User: The target is a YceI family protein from the Telluria group.

Target sequence: MLQIDSARSLIAVTVRRGGVLARLGHDHVVAAHAISGTVWPARNRADLQFRLDELTVDKADLRKVAGLDTQPSADAIAGTRHNMLTKVLDAERFPIVSIHAERGADGQPLQVAITLHGVTRTLAIPVVLREENGVINVTGTVNLKQTDFGLTPFSVMGGAMAVQDQMALRFDISAH

Starting minibinder sequence: SDEAAQALLWMLKPDTTREEVVELIRYLLRALRRNIRAGDDSERARRERRELRSQIRAILRKFGADDPELVRQFAGDDF

A model of the two together, with the target as the first chain:
């Protein structure tokens, strides 16, 4: 039985701007750093969770990794975080993201059940899995849609400036 | 209505140009004029007009502080 190493684990989500005035807006990166959970290698199972109110918004290093070459102001970051938690995610009602992963016979793809906003979606996610000296590391990417979890992507001006539905996830998860 | 204006300001990129600010204000003014011409007196329509006016005023306050010609450009518009 292994524990998630939160210091070496990350889930980063890139969302893109949309709408007819998208060029006036930002893309965003949102990241989970405080990920906890348990891995049972002998059972090919893992359970992970993180709190929405511990997500970071638009950290400069993560924006650079995502290829975003601007940096929103501190005030814009705080406002984006407020809107994300209160108007999109309803984090007071649904504060936790839960992830259940199962590894098949040949280890690919992982079958992953994600619960976000009280809605569970199960999908097959291709990963790079390394298992060495009692340490497991899993990396990969996956695209999700906010609307598949009952979320409405944020917008202003009747949709003229909006966040696109697609969430581009990048993850790097370690356990030992 | 202050929340709608603040949300719009938070969504703007950091290097918004004068021309982009003018385009944004013109977009909001067209939306406001469309709502007024529809003649809808419902609470929803009145709220939308209030939000549009609040957004225009907030943009002019933010960007007009260092650009009085921007403020003059829209001085003849009703909002």
């Amino acid at each position: 039985m292994l524990q998630i190493d939160s210091a070496r684990s990350l889930i980063a989500v890139t969302v893109r701007r949309g709408g007819v005035l998208a060029r006036l807006g930002h893309d965003h990166v949102v990241a989970a750093h405080a990920i906890s959970g348990t891995v049972w290698p002998a059972r090919n199972r893992a359970d992970l969770q993180f709190r929405l109110d511990e997500l970071t918004v638009d950290k400069a290093d993560l924006r650079k990794v995502a290829g975003l070459d601007t940096q929103p102001s501190a005030d814009a970051i705080a406002g984006t975080r407020h809107n994300m938690l209160t108007k999109v995610l309803d984090a007071e009602r649904f504060p936790i993201v839960s992830i259940h992963a199962e590894r098949g016979a040949d280890g690919q793809p992982l079958q992953v059940a994600i619960t976000l906003h009280g809605v569970t979606r199960t999908l097959a996610i291709p990963v790079v899995l390394r298992e060495e000296n009692g340490v497991i590391n899993v990396t990969g990417t996956v695209n999700l849609k906010q609307t598949d979890f009952g979320l409405t992507p944020f917008s202003v001006m009747g949709g003229a400036m909006a966040v696109q539905d697609q969430m581009a996830l990048r993850f790097d998860i370690s356990a030992h | 209505s202050d929340e709608a204006a603040q949300a719009l300001l938070w969504m703007l990129k950091p290097d918004t140009t004068r021309e982009e600010v003018v385009e944004l204000i013109r977009y909001l003014l067209r939306a406001l004029r469309r709502n007024i011409r529809a003649g809808d007196d419902s609470e929803r329509a009145r709220r939308e007009r209030r939000e549009l006016r609040s957004q225009i005023r907030a943009i002019l306050r933010k960007f007009g502080a260092d650009d009085p010609e921007l403020v003059r450009q829209f001085a003849g518009d009703d909002f």

Model: All structures and binding effects here are computed rather than measured, so they may be mistaken.

User: The binder's L8, in helix 1, rests against the target's M157 and M161. What does L8F do?

Model: It is predicted to diminish binding sharply. F8 keeps the target's M157 and reaches V156, but loses M161. A rigid ring probably fits between the methionines less well than leucine does. The starting design remains the reference.

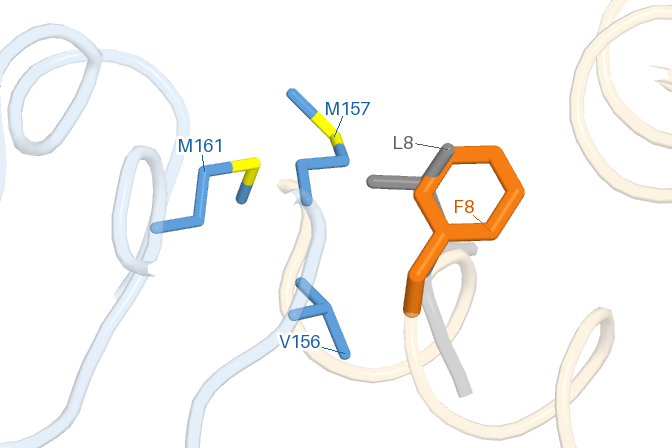
L8F beside the target's V156, M157 and M161, with the old side chain gray, the new one orange and target residues blue. Throughout, dashed lines are the polar contacts of just the one model drawn; the text goes by what most predictions agree on, which may be fewer bonds.

User: W10, also in helix 1, hydrogen-bonds to the target's D75 and lies against D75, A76, G79 and N83. How does W10D fare?

Model: Predicted binding is essentially unchanged, so the reference stays. D10 touches the target's G79 and hydrogen-bonds to N83, while the binder's E3 gains contact with the target's K87. These interactions may make up for the lost ring.

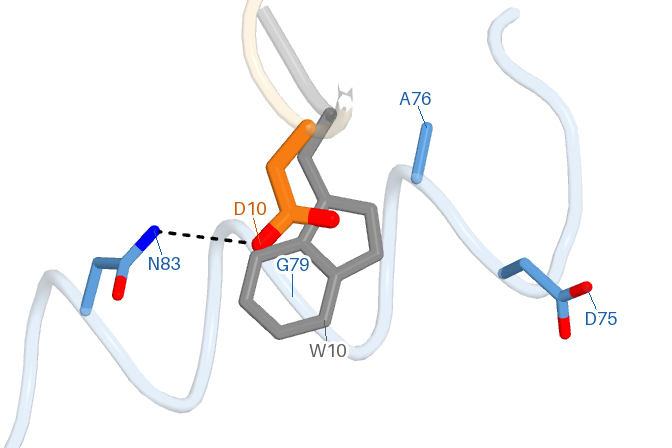
W10D with the target's D75, A76, G79 and N83.

User: In the following loop, L12 touches the target's M161 and makes a backbone hydrogen bond to H26. What about L12K?

Model: This is computed to be highly unfavorable and is dropped. The binder has no reliable placement on the target, so new contacts can't be described. A charged side chain may be a poor substitute for leucine beside a methionine.

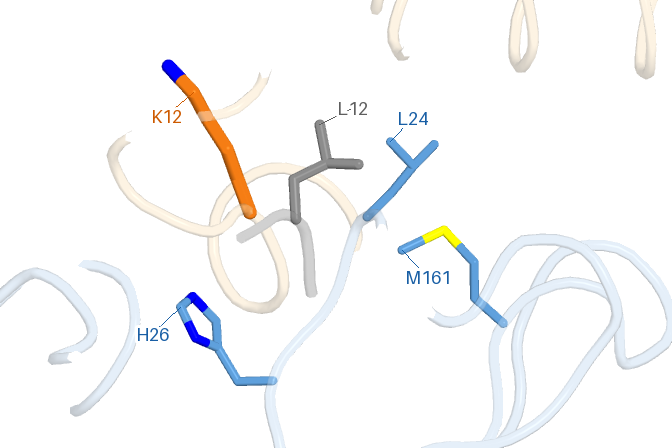
L12K with the target's L24, H26 and M161.

User: What if L8Q, E23D and Y27F come together? L8 meets the target's M157 and M161. In helix 2, E23 touches the target's L21 and forms a salt bridge with R23, while Y27 covers the target's V20, L21, M157 and A160.

Model: The combination is predicted to diminish binding greatly and is discarded. Q8 only grazes the target's V156, and D23 keeps the salt bridge but loses L21. F27 trades the target's M157 for G158 and G159. The binder's A7 also loses the target's F154, and its K13 comes near the like-charged R17 of the target. Poorer hydrophobic packing is a plausible cause, but no single mutation can be blamed.

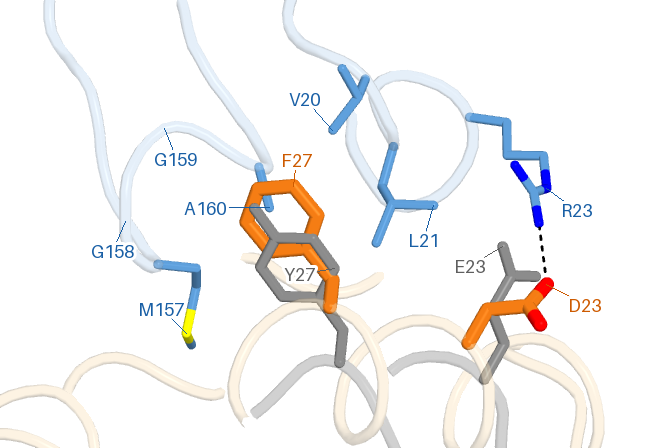
Y27F and E23D with the target's V20, L21, R23, M157 and A160.

User: And E20K, E23Q and L24Y, all in helix 2? The binder's E20 and L24 both touch the target's L24. The binder's L24 also meets M157, and E23 contacts the target's L21 and R23.

Model: Together they are computed to be very unfavorable, with no dependable bound arrangement, so the reference holds. Losing acidic residues near the target's R23 could matter, as could crowding by tyrosine, but these effects can't be separated.

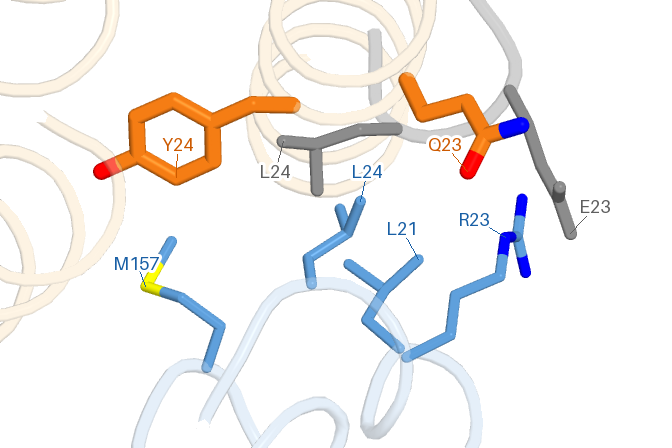
L24Y and E23Q with the target's L21, R23, L24 and M157.

User: What does E23R do alone, replacing the glutamate that touches the target's L21 and pairs with R23?

Model: A large drop in binding is predicted, and the mutation is not kept. The new arginine sits close to the target's R23, and the binder's Y27 loses the target's V20. In this design, repulsion in place of a salt bridge probably disturbs the neighboring packing.

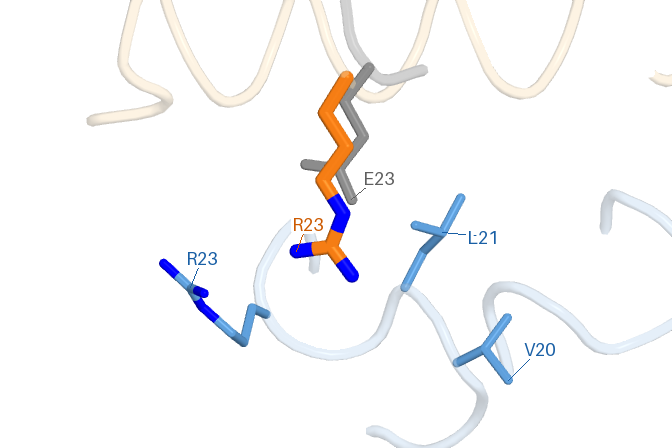
E23R with the target's V20, L21 and R23.

User: Y27 spans the target's V20, L21, M157 and A160. How does Y27L compare?

Model: It is computed to be unfavorable, so tyrosine stays. L27 retains only the target's L21, and the binder's W10 loses the target's A76. Leucine seems too small to bridge hydrophobic residues from separate target loops.

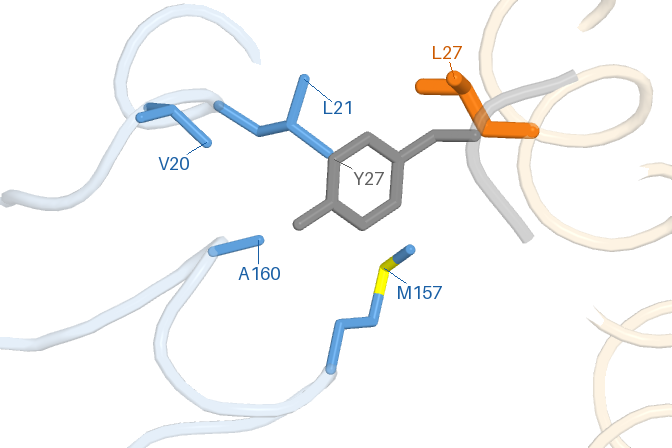
Y27L with the target's V20, L21, M157 and A160.

User: Consider Q6M, E20K and E23A. Q6, in helix 1, has no lasting target contact, E20 touches the target's L24, and E23 meets the target's L21 and R23.

Model: This set is predicted to diminish binding severely and is set aside. No trustworthy binding position emerges. Like the earlier design containing E20K, it removes both glutamates near the target's R23, which suggests a role for charge without isolating one.

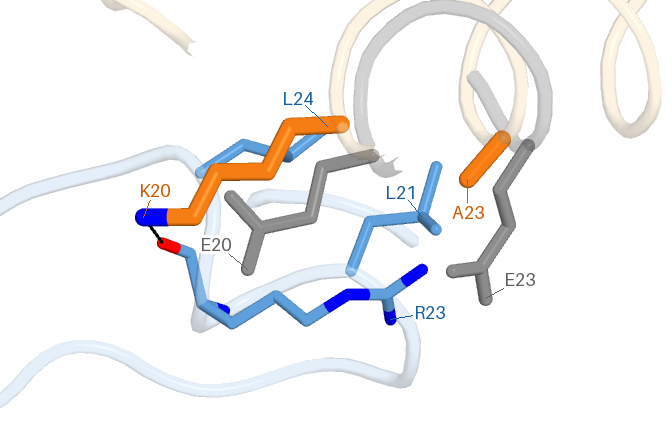
E20K and E23A with the target's L21, R23 and L24.

User: The binder's loop residue K13 lies along the target's R23 and L24, with a backbone-to-backbone hydrogen bond to L24. What happens with K13H?

Model: The computed effect is strongly unfavorable, so lysine remains. H13 keeps the backbone bond and touches the target's L24, G25 and T70, but loses R23. Lysine's long, flexible chain may follow this surface better than a short ring can.

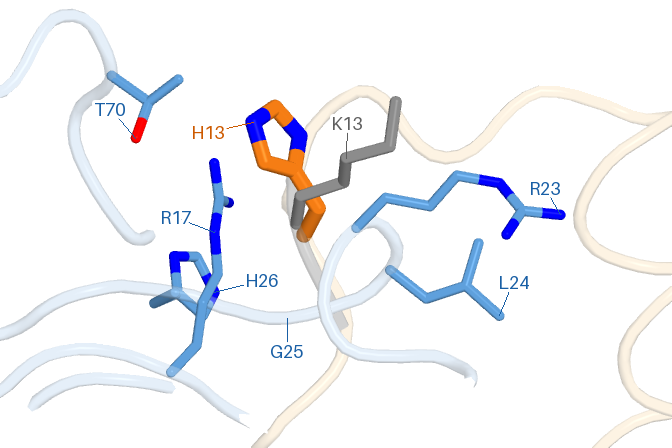
K13H with the target's R23, L24, G25 and T70.

User: E20 leans on the target's L24. What about E20M?

Model: Methionine is predicted to diminish binding substantially and is not adopted. M20 still touches the target's L24, so the contacts don't explain the result. Negative charge may be useful here, which would also fit both designs containing E20K.

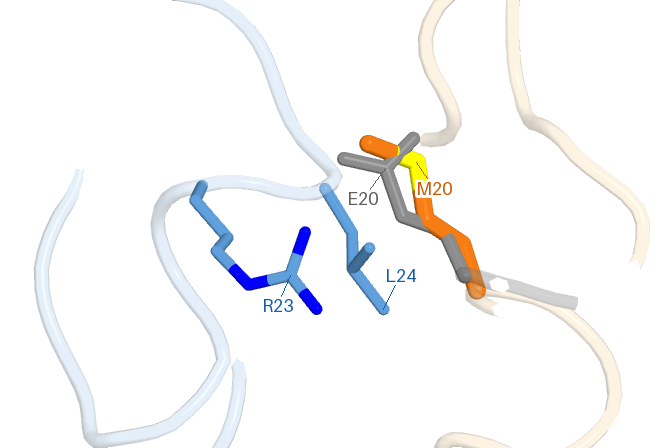
E20M with the target's R23 and L24.

User: L12 contacts the target's M161 and bonds through its backbone to H26. How does L12S do?

Model: It is computed to be very unfavorable and is dropped, with the binder's placement left uncertain. Serine and lysine can both make a backbone hydrogen bond, so their shared result suggests that leucine's hydrophobic side chain helps hold this loop in position.

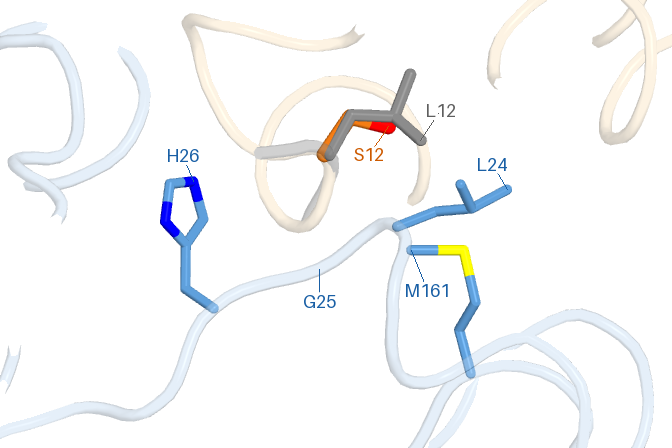
L12S with the target's L24, G25, H26 and M161.

User: L52, in the binder's helix 3, makes no persistent contact with the target. What does L52Y do?

Model: It is predicted to boost binding, and this design becomes the reference. Y52 has no persistent target contact either, but the binder's E3 now touches the target's K87, and its P14 touches the target's T70. The effect may be indirect, through how the binder's helices settle together.

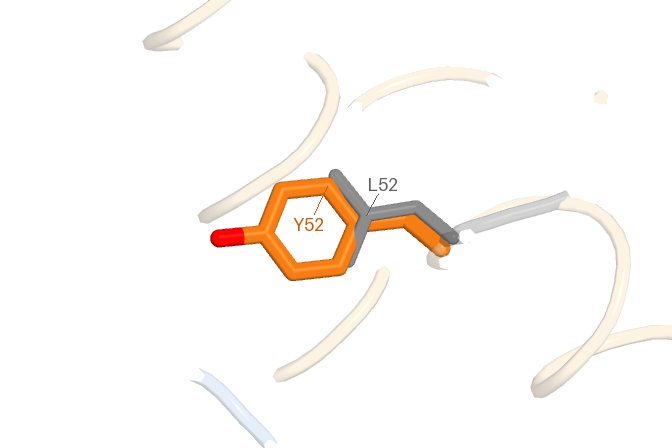
L52Y, with no target residue close enough to be drawn.

User: On that reference, what about Q55G? Q55, also in helix 3, just brushes the target's V156 and M157.

Model: The mutation is computed to be favorable and joins L52Y in the reference. G55 only skims the target's M157, but the binder's E51 and Y52 now lie against that methionine, and E51 hydrogen-bonds to its backbone. Removing the side chain probably lets helix 3 approach. That seems to outweigh the contacts lost by the binder's E3, W10 and M11 with the target's K87, N83 and V156, respectively.

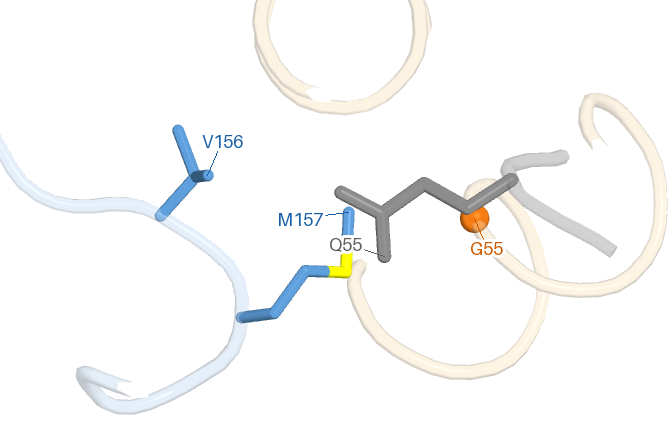
Q55G with the target's V156 and M157.

User: How do T16I, E48L and E69A fare together? The loop residue T16 grazes the target's L24, while E48 in helix 3 and E69 in helix 4 have no stable target contact.

Model: They are predicted to boost binding, and all three enter the reference. I16 still grazes the target's L24, L48 lightly meets G158, and A69 stays out of contact. The binder's K13 gains a hydrogen bond to the backbone of the target's R23 and a contact with G25. A better-seated loop could explain the gain, though no one mutation can be credited.

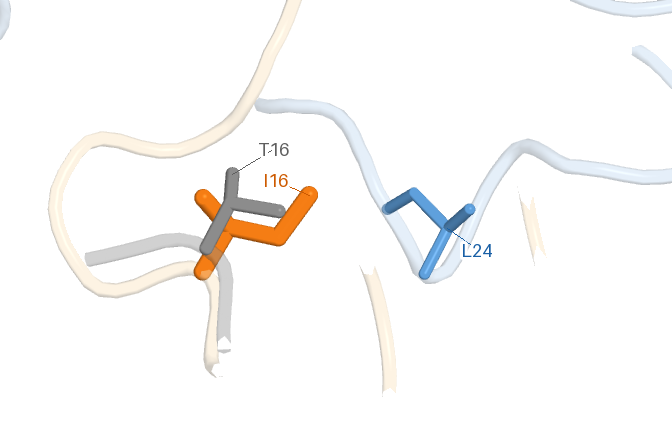
T16I with the target's L24.

User: E51, in helix 3, touches the target's M157 and hydrogen-bonds to its backbone. What does E51D change?

Model: It is computed to be about neutral, so the reference keeps glutamate. The shorter D51 loses the hydrogen bond but still touches the target's M157, suggesting that the bond contributes little.

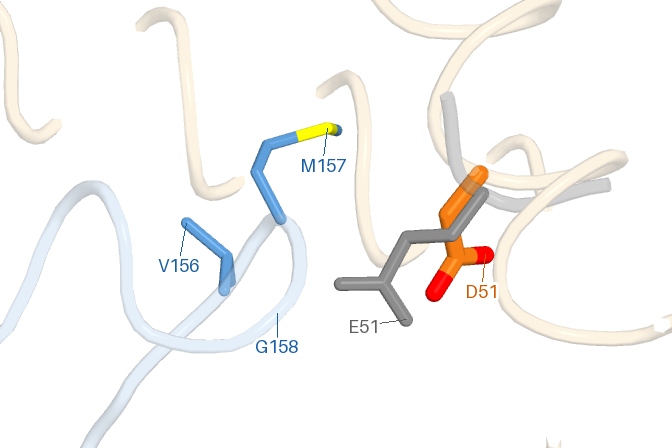
E51D with the target's V156, M157 and G158.

User: In this reference, E23's only interaction with the target is its salt bridge to R23. What does E23R do here?

Model: This time predicted binding hardly changes, and the reference stays. The new arginine makes no lasting target contact, whereas in the starting design it sits near the target's R23. It may now avoid the repulsion, and the added contacts around M157 may make the salt bridge dispensable.

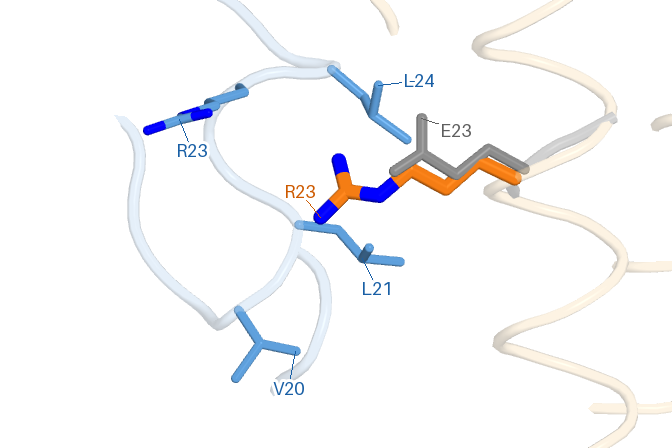
E23R with the target's V20, L21, R23 and L24.

User: Y52 now rests on the target's M157. What about Y52F?

Model: The computed effect is negligible, and tyrosine is retained. F52 keeps the contact with the target's M157, so the ring probably matters more than the hydroxyl.

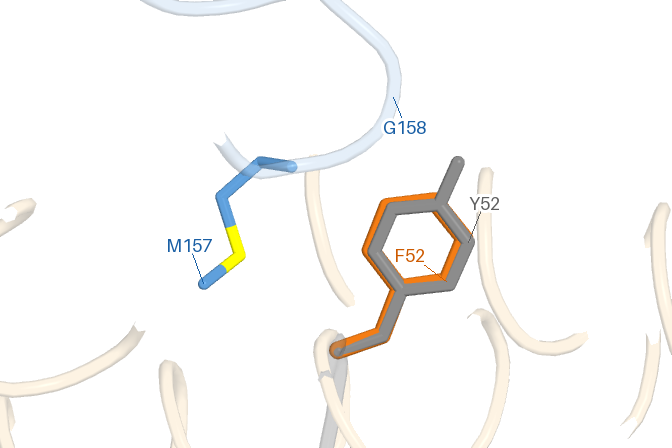
Y52F with the target's M157 and G158.

User: Which design is best overall, and what does this target want from a binder?

Model: The best carries T16I, E48L, L52Y, Q55G and E69A. It is predicted to bind far better than the starting design, with a confidently modelled interface.

Its sequence is: SDEAAQALLWMLKPDITREEVVELIRYLLRALRRNIRAGDDSERARRLRREYRSGIRAILRKFGADDPALVRQFAGDDF

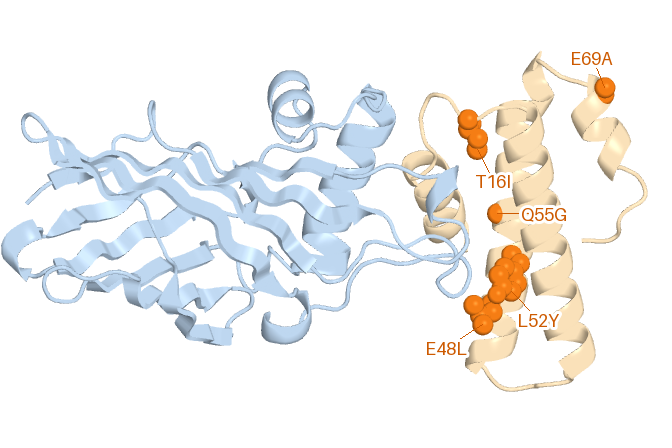
The whole final complex, with the target pale blue, the binder pale orange and side chains that differ from the start as orange spheres.

The predictions favor close hydrophobic packing around the target's loop from F154 to A162, and on its V20, L21 and L24. On the binder, that means leucine at position 8 and a broad ring such as tyrosine at 27. The binder's A7, M11, L24 and L28 also line this surface, though none is changed individually. In helix 3, an aromatic residue at 52 and glycine at 55 appear to suit the target's M157.

The binder's loop makes backbone hydrogen bonds to the target's L24 and H26, and does best with leucine at 12 and lysine at 13. Glutamate is favored at binder position 20. At 23 it pairs with the target's R23, but its importance depends on the rest of the design. Binder positions 10 and 51 each tolerate aspartate.

The predictions argue against phenylalanine at binder position 8, polar or charged residues at 12, histidine at 13, methionine at 20, a smaller side chain at 27, and positive charge held close to the target's R23.